# Mutating an antibody Fv against bacterial ferredoxin

The target is a bacterial ferredoxin: MRVAEVSEIRPGTSKLVVGPFDKPMALFNVNGQIFAINAVCPHRGGPLAAGTLTGSVVGCPWHGWTFDVTTGQPDHPGGHSVAAYDVKVEGGVVYVGWLTR

The starting Fv, numbered sequentially along each chain, is: VH: QVQLVQSGAEVKKPGSSVKVSCEASGVTSNDYSLSWVRQAPGQGLEWMGGIVLLLGTTNYAQKFQGRVTITADGLTSTVYMELSRLRSEDTAVYFCARGLGGEESIASLFFIWGQGTMVTVSA VL: DIQMTQSPSSLSASVGDRVTITCRASQSVSNRLNWYQQKPGKAPSLLIFSISHSKSGVPSRFSGSGSGTDFTLTISSLQPEDFATYYCQQEYDDPSTFGQGTKVEIK

Co-folded model of the target and the binder:
């Protein structure tokens, strides 16, 4: 599913998109590569697309839970994961899969 | 994108009730909230309340508490807003809108909106 | 309730002008401040969320800034399709509230 152009997402930045089944997804540009996770923080629903990205780790802006955007896994022991989605970039266009990893 | 499709315009008498539906036009997830926001003619936007679809949790603006009820039918992917004891100042366009879901975020950022339903209350 | 006050209520500007709309909250709303665009007869649409982040497809001429109680939406080079009413929204405290709107007219 086409969700964005790569030019909208500078390295180290994020974008909110609407994926398959109207899922709100957060896209992140990590050193030129695009990754996609669920936009909704599992803690209390904070917007991960507005989180601070440090390397490949995003911190939720509400309560600071952290996730590796390349895998959806928590950055610390005992944390919850978020769904990560397949991303394909073709011709400067970002596509996300409708299957959850 | 899956569209939110709302029921048609309604004309109501003071003291009556209205029930507006908001239906997803295709298969959607349930990991977001759905809110109702109204707009009186020539006026701004007013949040009325919402529901977290996964949890079934509702929250209503105090102004509407006791008059508004929001329910969801998971079988039909439809959310309803019912407003009772209508008065002329309830004349407005009523929008449903998807926001991020969560315990602290029923009214969190509205990224998909329905087309609106005009409700006119007149004697 | 948190009151959101927008300024100005309306403005007229020429294509290519830089337009600035301000939004002031009656108390801190942290970073939970969003902006919407609404064209006549249409539903609002999300432009900016969490002060300065955008949804995909929003033109880069739209930007948001601010903190705490004072927020700004900027249109760097106004286009004819930007004729609309703009609303800020706080989602920090219940009930969520909107500014009264700013109508942007193209000369």
């Amino acid at each position: 599913m086409r969700v964005a152009e790569v030019s909208e997402i500078r390295p180290g930045t994020s974008k909110l998109v609407v994926g398959p089944f109207d899922k709100p997804m957060a896209l992140f540009n990590v050193n030129g590569q695009i990754f996609a996770i669920n936009a909704v923080c599992p803690h209390r629903g904070g917007p991960l697309a507005a989180g601070t990205l440090t390397g490949s780790v995003v911190g939720c802006p509400w309560h600071g839970w952290t996730f590796d955007v390349t895998t959806g896994q928590p950055d610390h022991p005992g944390g919850h994961s978020v769904a990560a989605y397949d991303v394909k970039v073709e011709g400067g266009v970002v596509y996300v899969g409708w299957l959850t990893r | 994108q899956v569209q939110l499709v709302q029921s048609g315009a309604e004309v109501k008498k003071p003291g009556s009730s209205v029930k507006v539906s908001c239906e997803a036009s295709g298969v959607t997830s349930n990991d977001y909230s759905l809110s109702w926001v109204r707009q009186a003619p020539g006026q701004g936007l007013e949040w009325m309340g919402g529901i977290v679809l996964l949890l079934g949790t509702t929250n209503y603006a105090q102004k509407f508490q006791g008059r508004v009820t929001i329910t969801a039918d998971g079988l039909t992917s439809t959310v309803y807003m019912e407003l009772s004891r209508l008065r002329s100042e309830d004349t407005a366009v009523y929008f449903c809108a998807r926001g991020l879901g969560g315990e602290e975020s029923i009214a969190s950022l509205f990224f998909i909106w329905g087309q609106g339903t005009m409700v006119t209350v007149s004697a | 309730d948190i009151q959101m006050t927008q300024s100005p209520s309306s403005l007229s500007a020429s294509v290519g002008d830089r337009v600035t709309i301000t939004c002031r909250a009656s108390q801190s709303v942290s970073n939970r401040l969003n902006w919407y665009q609404q064209k006549p007869g249409k539903a609002p649409s999300l432009l900016i969320f969490s002060i300065s982040h955008s949804k995909s497809g929003v033109p880069s001429r739209f930007s948001g800034s601010g903190s705490g109680t004072d927020f700004t939406l900027t249109i760097s080079s106004l286009q004819p399709e930007d004729f609309a009413t703009y609303y800020c929204q706080q989602e920090y405290d219940d009930p969520s509230t909107f500014g009264q709107g700013t109508k942007v007219e193209i000369k």

All structures and binding outcomes here are computed predictions, and none comes from an experiment.

## 1. Light 56 and 91

This mutant changes light serine 56 to arginine and light glutamate 91 to aspartate. Light Ser56, in CDR-L2, hydrogen-bonds to target Val3, Glu8 and Leu16 and lies against Val17; light Glu91 grazes target Trp62. The pair is predicted to make a poorer binder and is dropped. The arginine forms a salt bridge with target Glu8 but loses Leu16 and Val17, while heavy Leu100 slips off Val40 and Pro47. The new charge pair may not repay the lost packing.

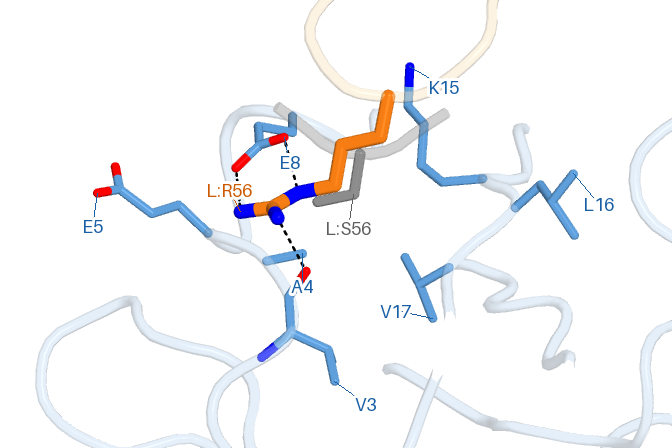
Light serine 56 (gray) to arginine (orange), with target Val3, Glu8 and Leu16 among the residues in blue. In every panel, a dashed line is a polar contact in that particular model; some don't hold up in repeat predictions, and the text doesn't count them.

## 2. Light 55 and 95

Light lysine 55, which brushes target Lys15, Leu16 and Val18, goes to phenylalanine, and light proline 95, without steady contact, to tyrosine. Interaction is predicted to be favoured, and this becomes the parent sequence. The phenylalanine covers target Leu16 and Val18, while the tyrosine makes no lasting contact. A ring on aliphatic side chains plausibly helps, though neither mutation is isolated.

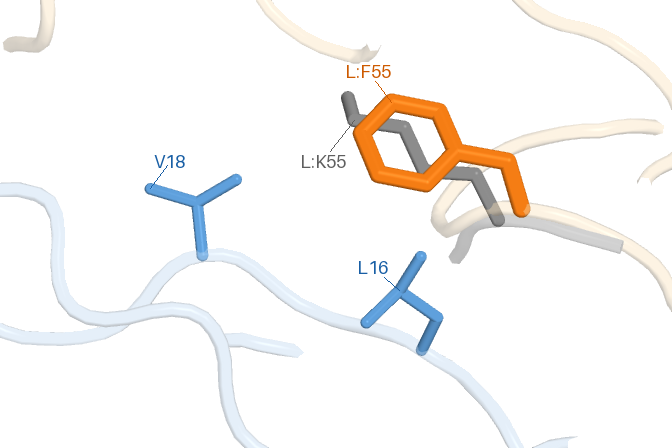
Light lysine 55 to phenylalanine, beside target Leu16 and Val18.

## 3. Heavy 100

Heavy leucine 100 to arginine replaces a CDR-H3 residue resting on target Pro24, Val40 and Pro47. The mutation greatly loosens predicted binding and is discarded. No reliable pose emerges, probably because this nonpolar patch accommodates charge badly.

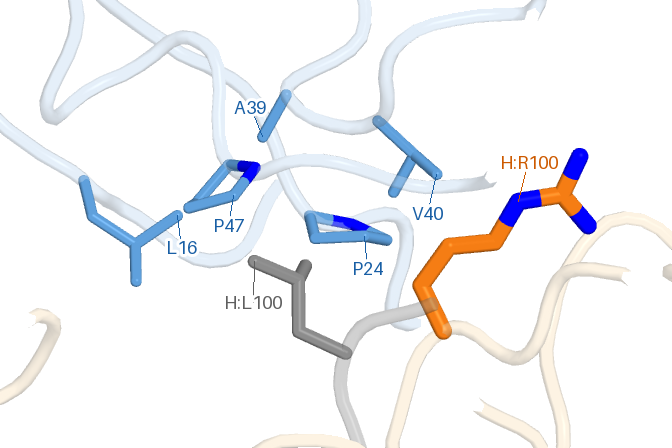
Heavy leucine 100 to arginine, near target Pro24, Val40 and Pro47.

## 4. Heavy 28 and 101

Heavy threonine 28 goes to valine and heavy glycine 101 to arginine. The threonine has no steady contact, and the glycine skims target Val40 and Gly45. The mutant shows reduced predicted binding, so the parent sequence stays. Neither replacement gains a firm contact, and heavy Glu104 stops packing against target Arg44. A side chain at heavy 101 may disturb the loop.

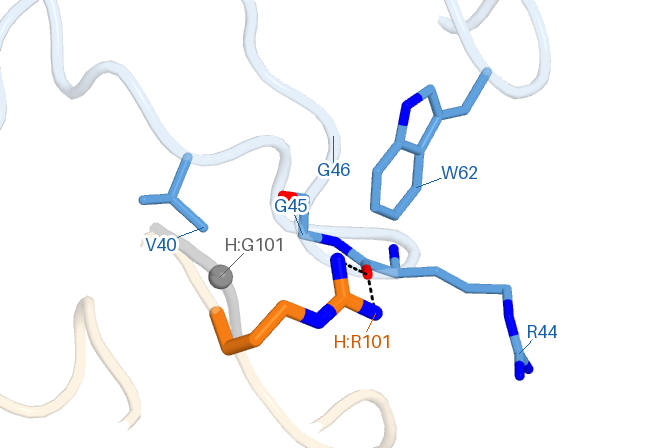
Heavy glycine 101 to arginine, near target Val40, Arg44, Gly45 and Trp62.

## 5. Heavy 109

Heavy leucine 109 to arginine alters a CDR-H3 residue in light contact with target Leu16 and Pro47. Predicted binding goes down sharply, and the leucine stays. The complex cannot be placed with confidence; a long, charged side chain probably fits poorly between these nonpolar residues.

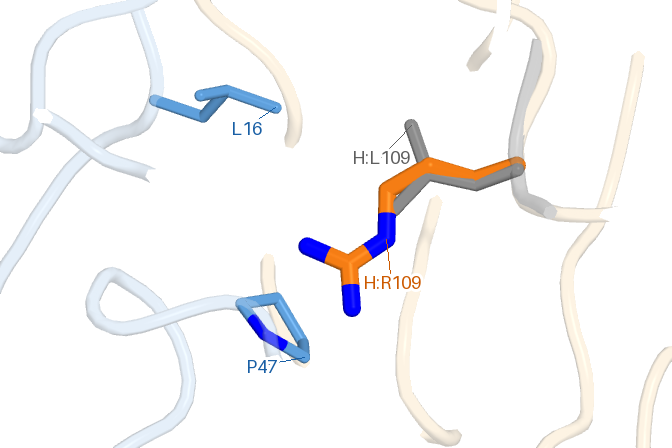
Heavy leucine 109 to arginine, overlaid on the earlier design's pose beside target Leu16 and Pro47.

## 6. Light 56

Light serine 56 to isoleucine replaces a residue that touches target Val17 and hydrogen-bonds to the Val3 and Leu16 backbones. Predicted engagement intensifies, and the mutant becomes the parent sequence. Isoleucine gives up the Val3 bond, keeps the one to Leu16, and nestles among target Ala4, Glu8, Lys15 and Val17. Filling this site with a branched hydrocarbon seems worth more than a polar bond.

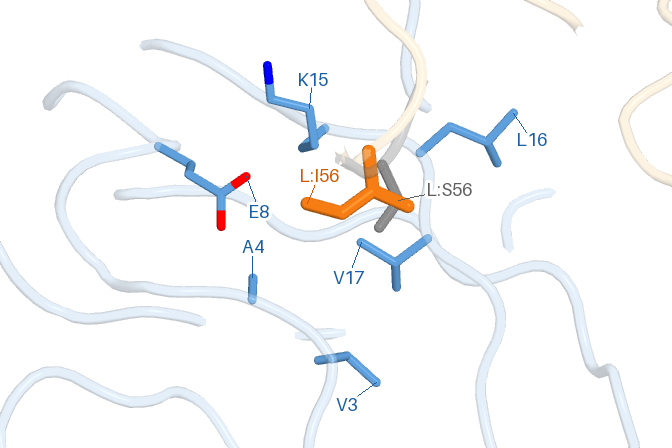
Light serine 56 to isoleucine, among target Ala4, Glu8, Lys15, Leu16 and Val17.

## 7. Light 55

Light phenylalanine 55 to tyrosine adds a hydroxyl to the ring covering target Leu16 and Val18. Predicted binding is essentially unchanged, and phenylalanine is retained. Tyrosine holds Leu16 but not Val18, suggesting that the ring matters and the hydroxyl adds little.

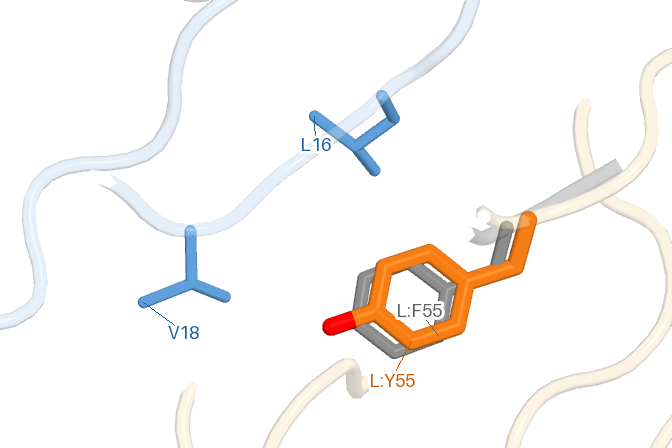
Light phenylalanine 55 to tyrosine, beside target Leu16 and Val18.

## 8. Heavy 98

Heavy arginine 98 to tryptophan replaces a CDR-H3 residue that leans on target Asp22 and hydrogen-bonds to its backbone. Interaction is predicted to be strongly disfavoured, and the mutation is dropped. Tryptophan hardly reaches Asp22, and packing gained elsewhere does not compensate. This acidic spot probably prefers a flexible, positive hydrogen-bond donor.

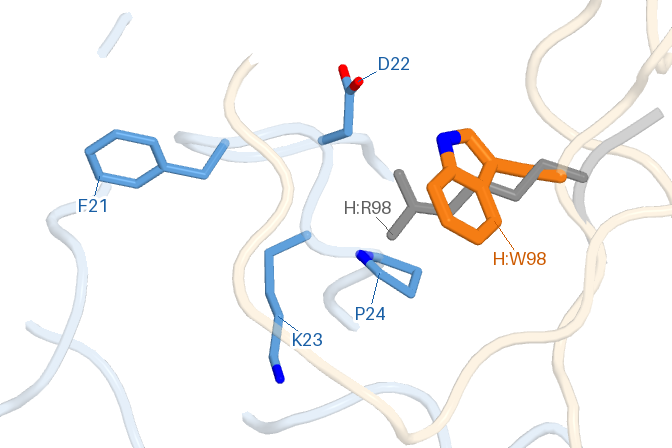
Heavy arginine 98 to tryptophan, near target Phe21, Asp22, Lys23 and Pro24.

## 9. Heavy 100 and light 31

Heavy leucine 100, on target Pro24, Val40 and Pro47, goes to glutamate. Light asparagine 31, hydrogen-bonded to the target Pro61 backbone, goes to leucine. Together they greatly loosen predicted binding and are discarded. The glutamate loses Pro47, and the leucine trades a hydrogen bond for packing on Pro61. Either may contribute, but the result fits mutant 3 in suggesting that heavy 100 should be uncharged.

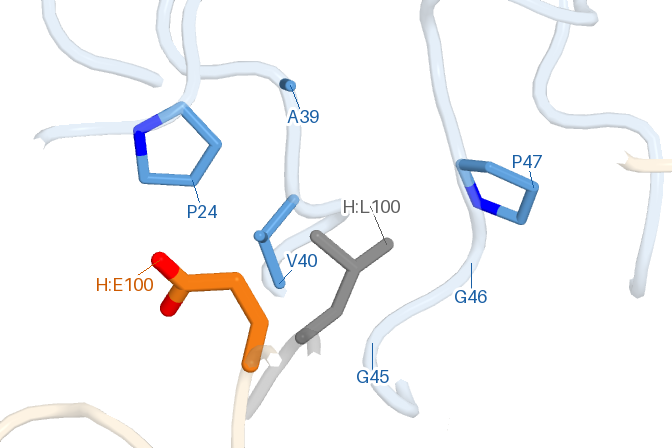
Heavy leucine 100 to glutamate, near target Pro24, Val40 and Pro47.

## 10. Heavy 31 and light 32

Heavy aspartate 31, salt-bridged to target Lys23, goes to phenylalanine, and light arginine 32, against target Trp62, to lysine. The mutant shows reduced predicted binding and is set aside. Lysine still meets Trp62, whereas phenylalanine finds no steady partner. The missing salt bridge is a likely cost, though lysine may share the blame.

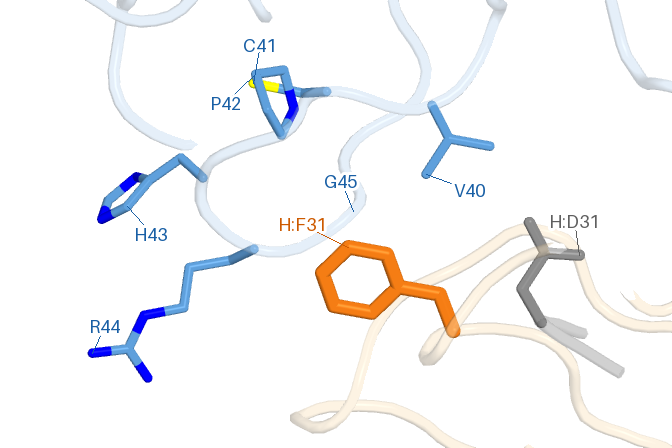
Heavy aspartate 31 to phenylalanine, with the old binder overlaid on the new pose and target Val40 through Gly45 drawn.

## 11. Light 56

Light isoleucine 56 to phenylalanine enlarges the residue seated among target Ala4, Glu8, Lys15 and Val17. Predicted binding goes down, so isoleucine stays. The Leu16 backbone bond survives, but the ring packs only against Val17. Shape appears to matter here as well as hydrophobicity.

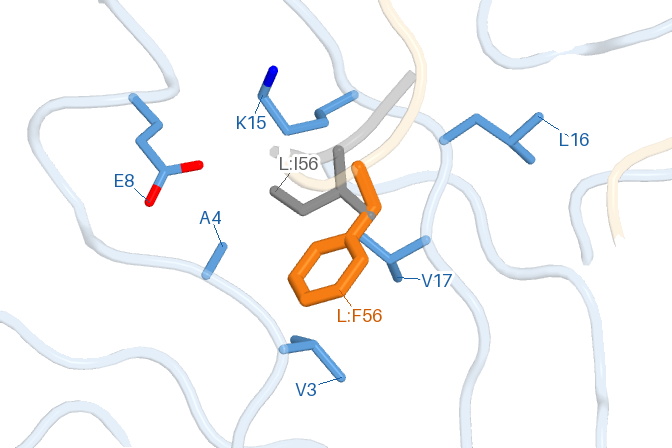
Light isoleucine 56 to phenylalanine, near target Ala4, Glu8, Lys15 and Val17.

## 12. Heavy 105 and light 32

Heavy serine 105, hydrogen-bonded to the target Arg44 and Gly45 backbones, goes to aspartate. Light arginine 32, on target Trp62, again goes to lysine. Predicted engagement wanes, and neither is kept. Both new residues touch Trp62, but those hydrogen bonds disappear, perhaps because a carboxylate cannot donate as a hydroxyl does. The lysine's effect remains unseparated.

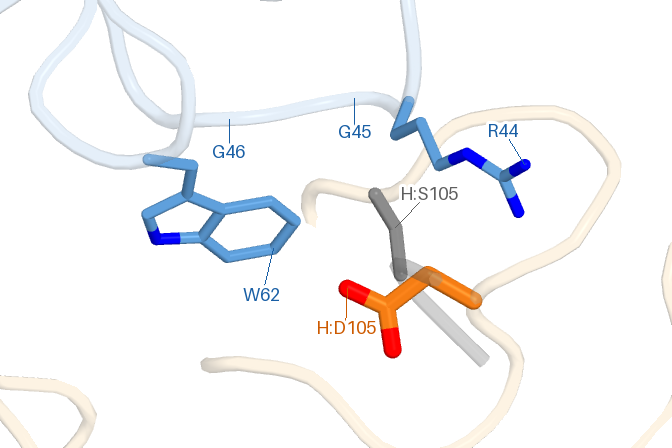
Heavy serine 105 to aspartate, near target Arg44, Gly45 and Trp62.

## 13. Heavy 105 and light 49

Heavy serine 105, with those same backbone bonds, goes to threonine. Light phenylalanine 49, a framework residue on target Leu16, Ala49 and Ala50, goes to leucine. The pair is predicted to make a better binder and becomes the parent sequence. Threonine keeps the bond to target Arg44 and adds packing against Trp62, while leucine retains only Leu16. A hydroxyl with an extra methyl may suit heavy 105, but credit cannot be divided.

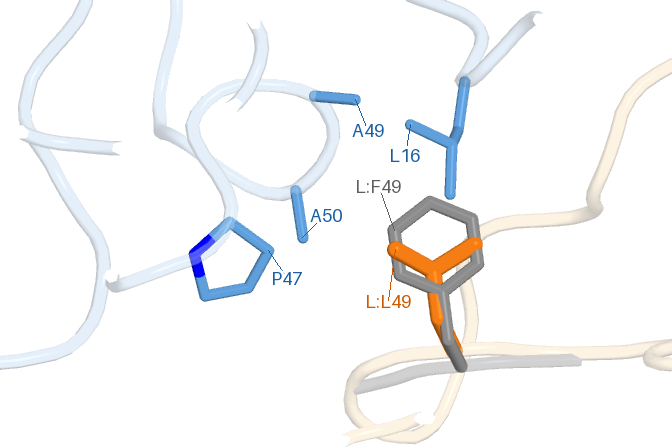
Light phenylalanine 49 to leucine, near target Leu16, Ala49 and Ala50.

## 14. Heavy 101

Heavy glycine 101 to leucine adds a side chain where the loop skims target Val40 and Gly45. Interaction is predicted to be disfavoured, and glycine stays. Leucine gains no firm contact, and heavy Thr105 loses target Arg44 and Trp62. As in mutant 4, added bulk seems to unsettle CDR-H3.

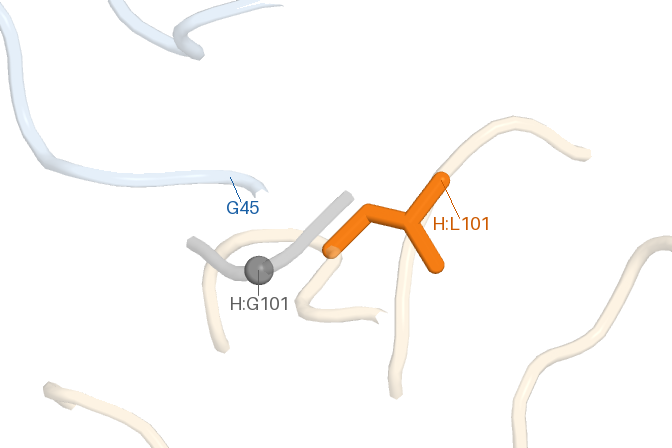
Heavy glycine 101 to leucine, beside target Gly45.

## 15. Heavy 105 and light 50

Heavy threonine 105, touching target Arg44 and Trp62, goes to glutamate, and light serine 50, grazing target Ala50 and Pro61, to tyrosine. The mutations greatly loosen predicted binding and are dropped. Tyrosine contacts target Pro47, Ala50, Pro61 and Trp62, even hydrogen-bonding to the last. However, glutamate loses the Arg44 backbone bond, and light Asn31 loses its bond to Pro61. Those losses may outweigh the added surface.

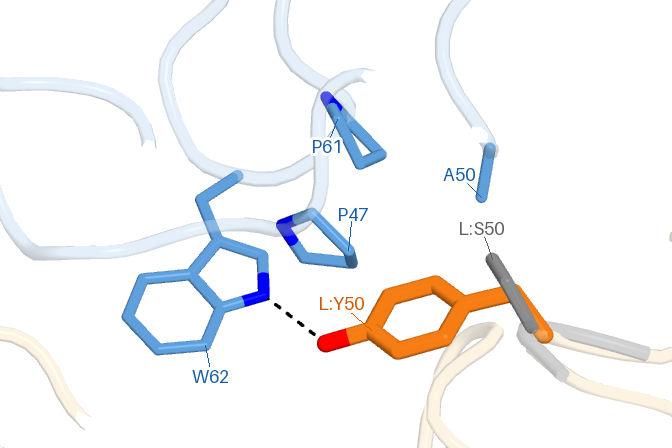
Light serine 50 to tyrosine, among target Pro47, Ala50, Pro61 and Trp62.

## 16. Heavy 109 and light 49

Heavy leucine 109, now packed against target Pro47, goes to tryptophan, and light leucine 49, against target Leu16, to isoleucine. The mutant shows greatly reduced predicted binding and is discarded. Both new residues reach Leu16 and tryptophan keeps Pro47, but heavy Leu100 loses Pro47, and heavy Arg98 and Thr105 lose their bonds to the target backbone. Crowding by the indole is plausible, though not isolated.

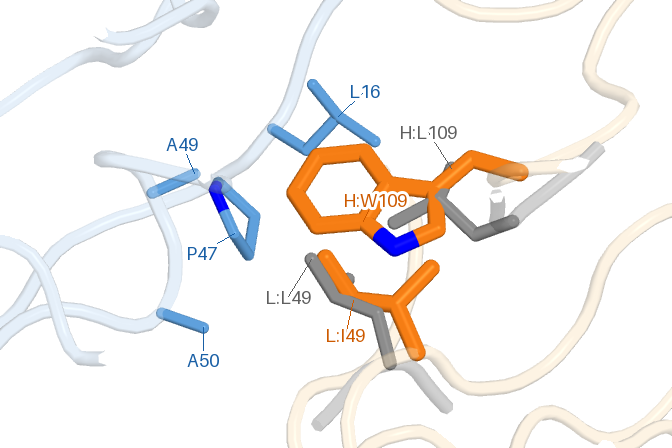
Heavy leucine 109 to tryptophan and light leucine 49 to isoleucine, near target Leu16 and Pro47.

## 17. Light 55

Light phenylalanine 55 to valine shrinks the residue covering target Leu16 and Val18. Predicted binding goes down, and phenylalanine stays. Valine only brushes Leu16 and is probably too short to stand in for either aromatic ring.

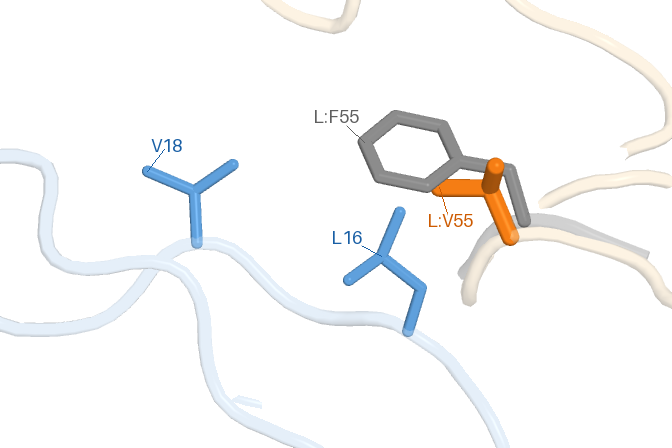
Light phenylalanine 55 to valine, beside target Leu16 and Val18.

## The final design and what the target favours

Mutant 13 is the best overall, predicted to bind far better than the start, with a confidently modelled interface. It carries heavy Thr105 and light Leu49, Phe55, Ile56 and Tyr95.

Its sequence is: VH: QVQLVQSGAEVKKPGSSVKVSCEASGVTSNDYSLSWVRQAPGQGLEWMGGIVLLLGTTNYAQKFQGRVTITADGLTSTVYMELSRLRSEDTAVYFCARGLGGEETIASLFFIWGQGTMVTVSA VL: DIQMTQSPSSLSASVGDRVTITCRASQSVSNRLNWYQQKPGKAPSLLILSISHSFIGVPSRFSGSGSGTDFTLTISSLQPEDFATYYCQQEYDDYSTFGQGTKVEIK

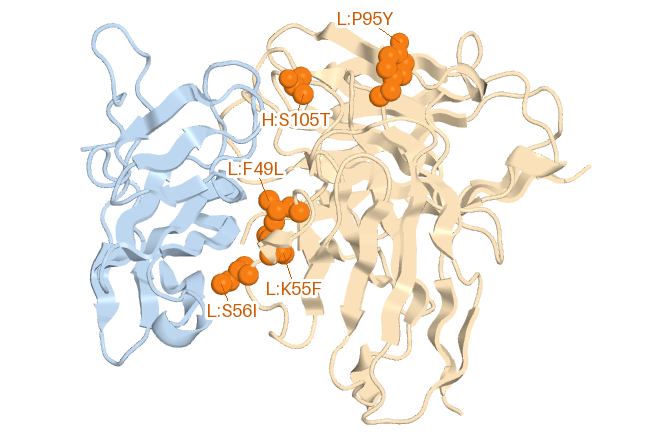
The final complex, with the target pale blue, the binder pale orange and the changed side chains as orange spheres.

The predictions favour well-fitted nonpolar side chains in CDR-L2 and CDR-H3. Light 55 prefers an aromatic ring over target Leu16 and Val18, and light 56 an isoleucine between Ala4, Glu8, Lys15 and Val17. Leucines at heavy 100 and 109 suit the patch around target Pro47, with glycine kept at heavy 101.

Around these, the models favour keeping heavy Arg98 at target Asp22, heavy Asp31 at Lys23, and a small hydroxyl-bearing residue at heavy 105 for the Arg44 backbone. The salt bridge from heavy Glu104 to target Arg44 persists but is untested by mutation.

They disfavour charge at heavy 100, arginine at heavy 109, bulk at heavy 101, and phenylalanine at light 56. On the weaker evidence of paired mutations, they also disfavour acids at heavy 105, tryptophan at heavy 109, and added contacts that come at the expense of existing hydrogen bonds to the target's backbone.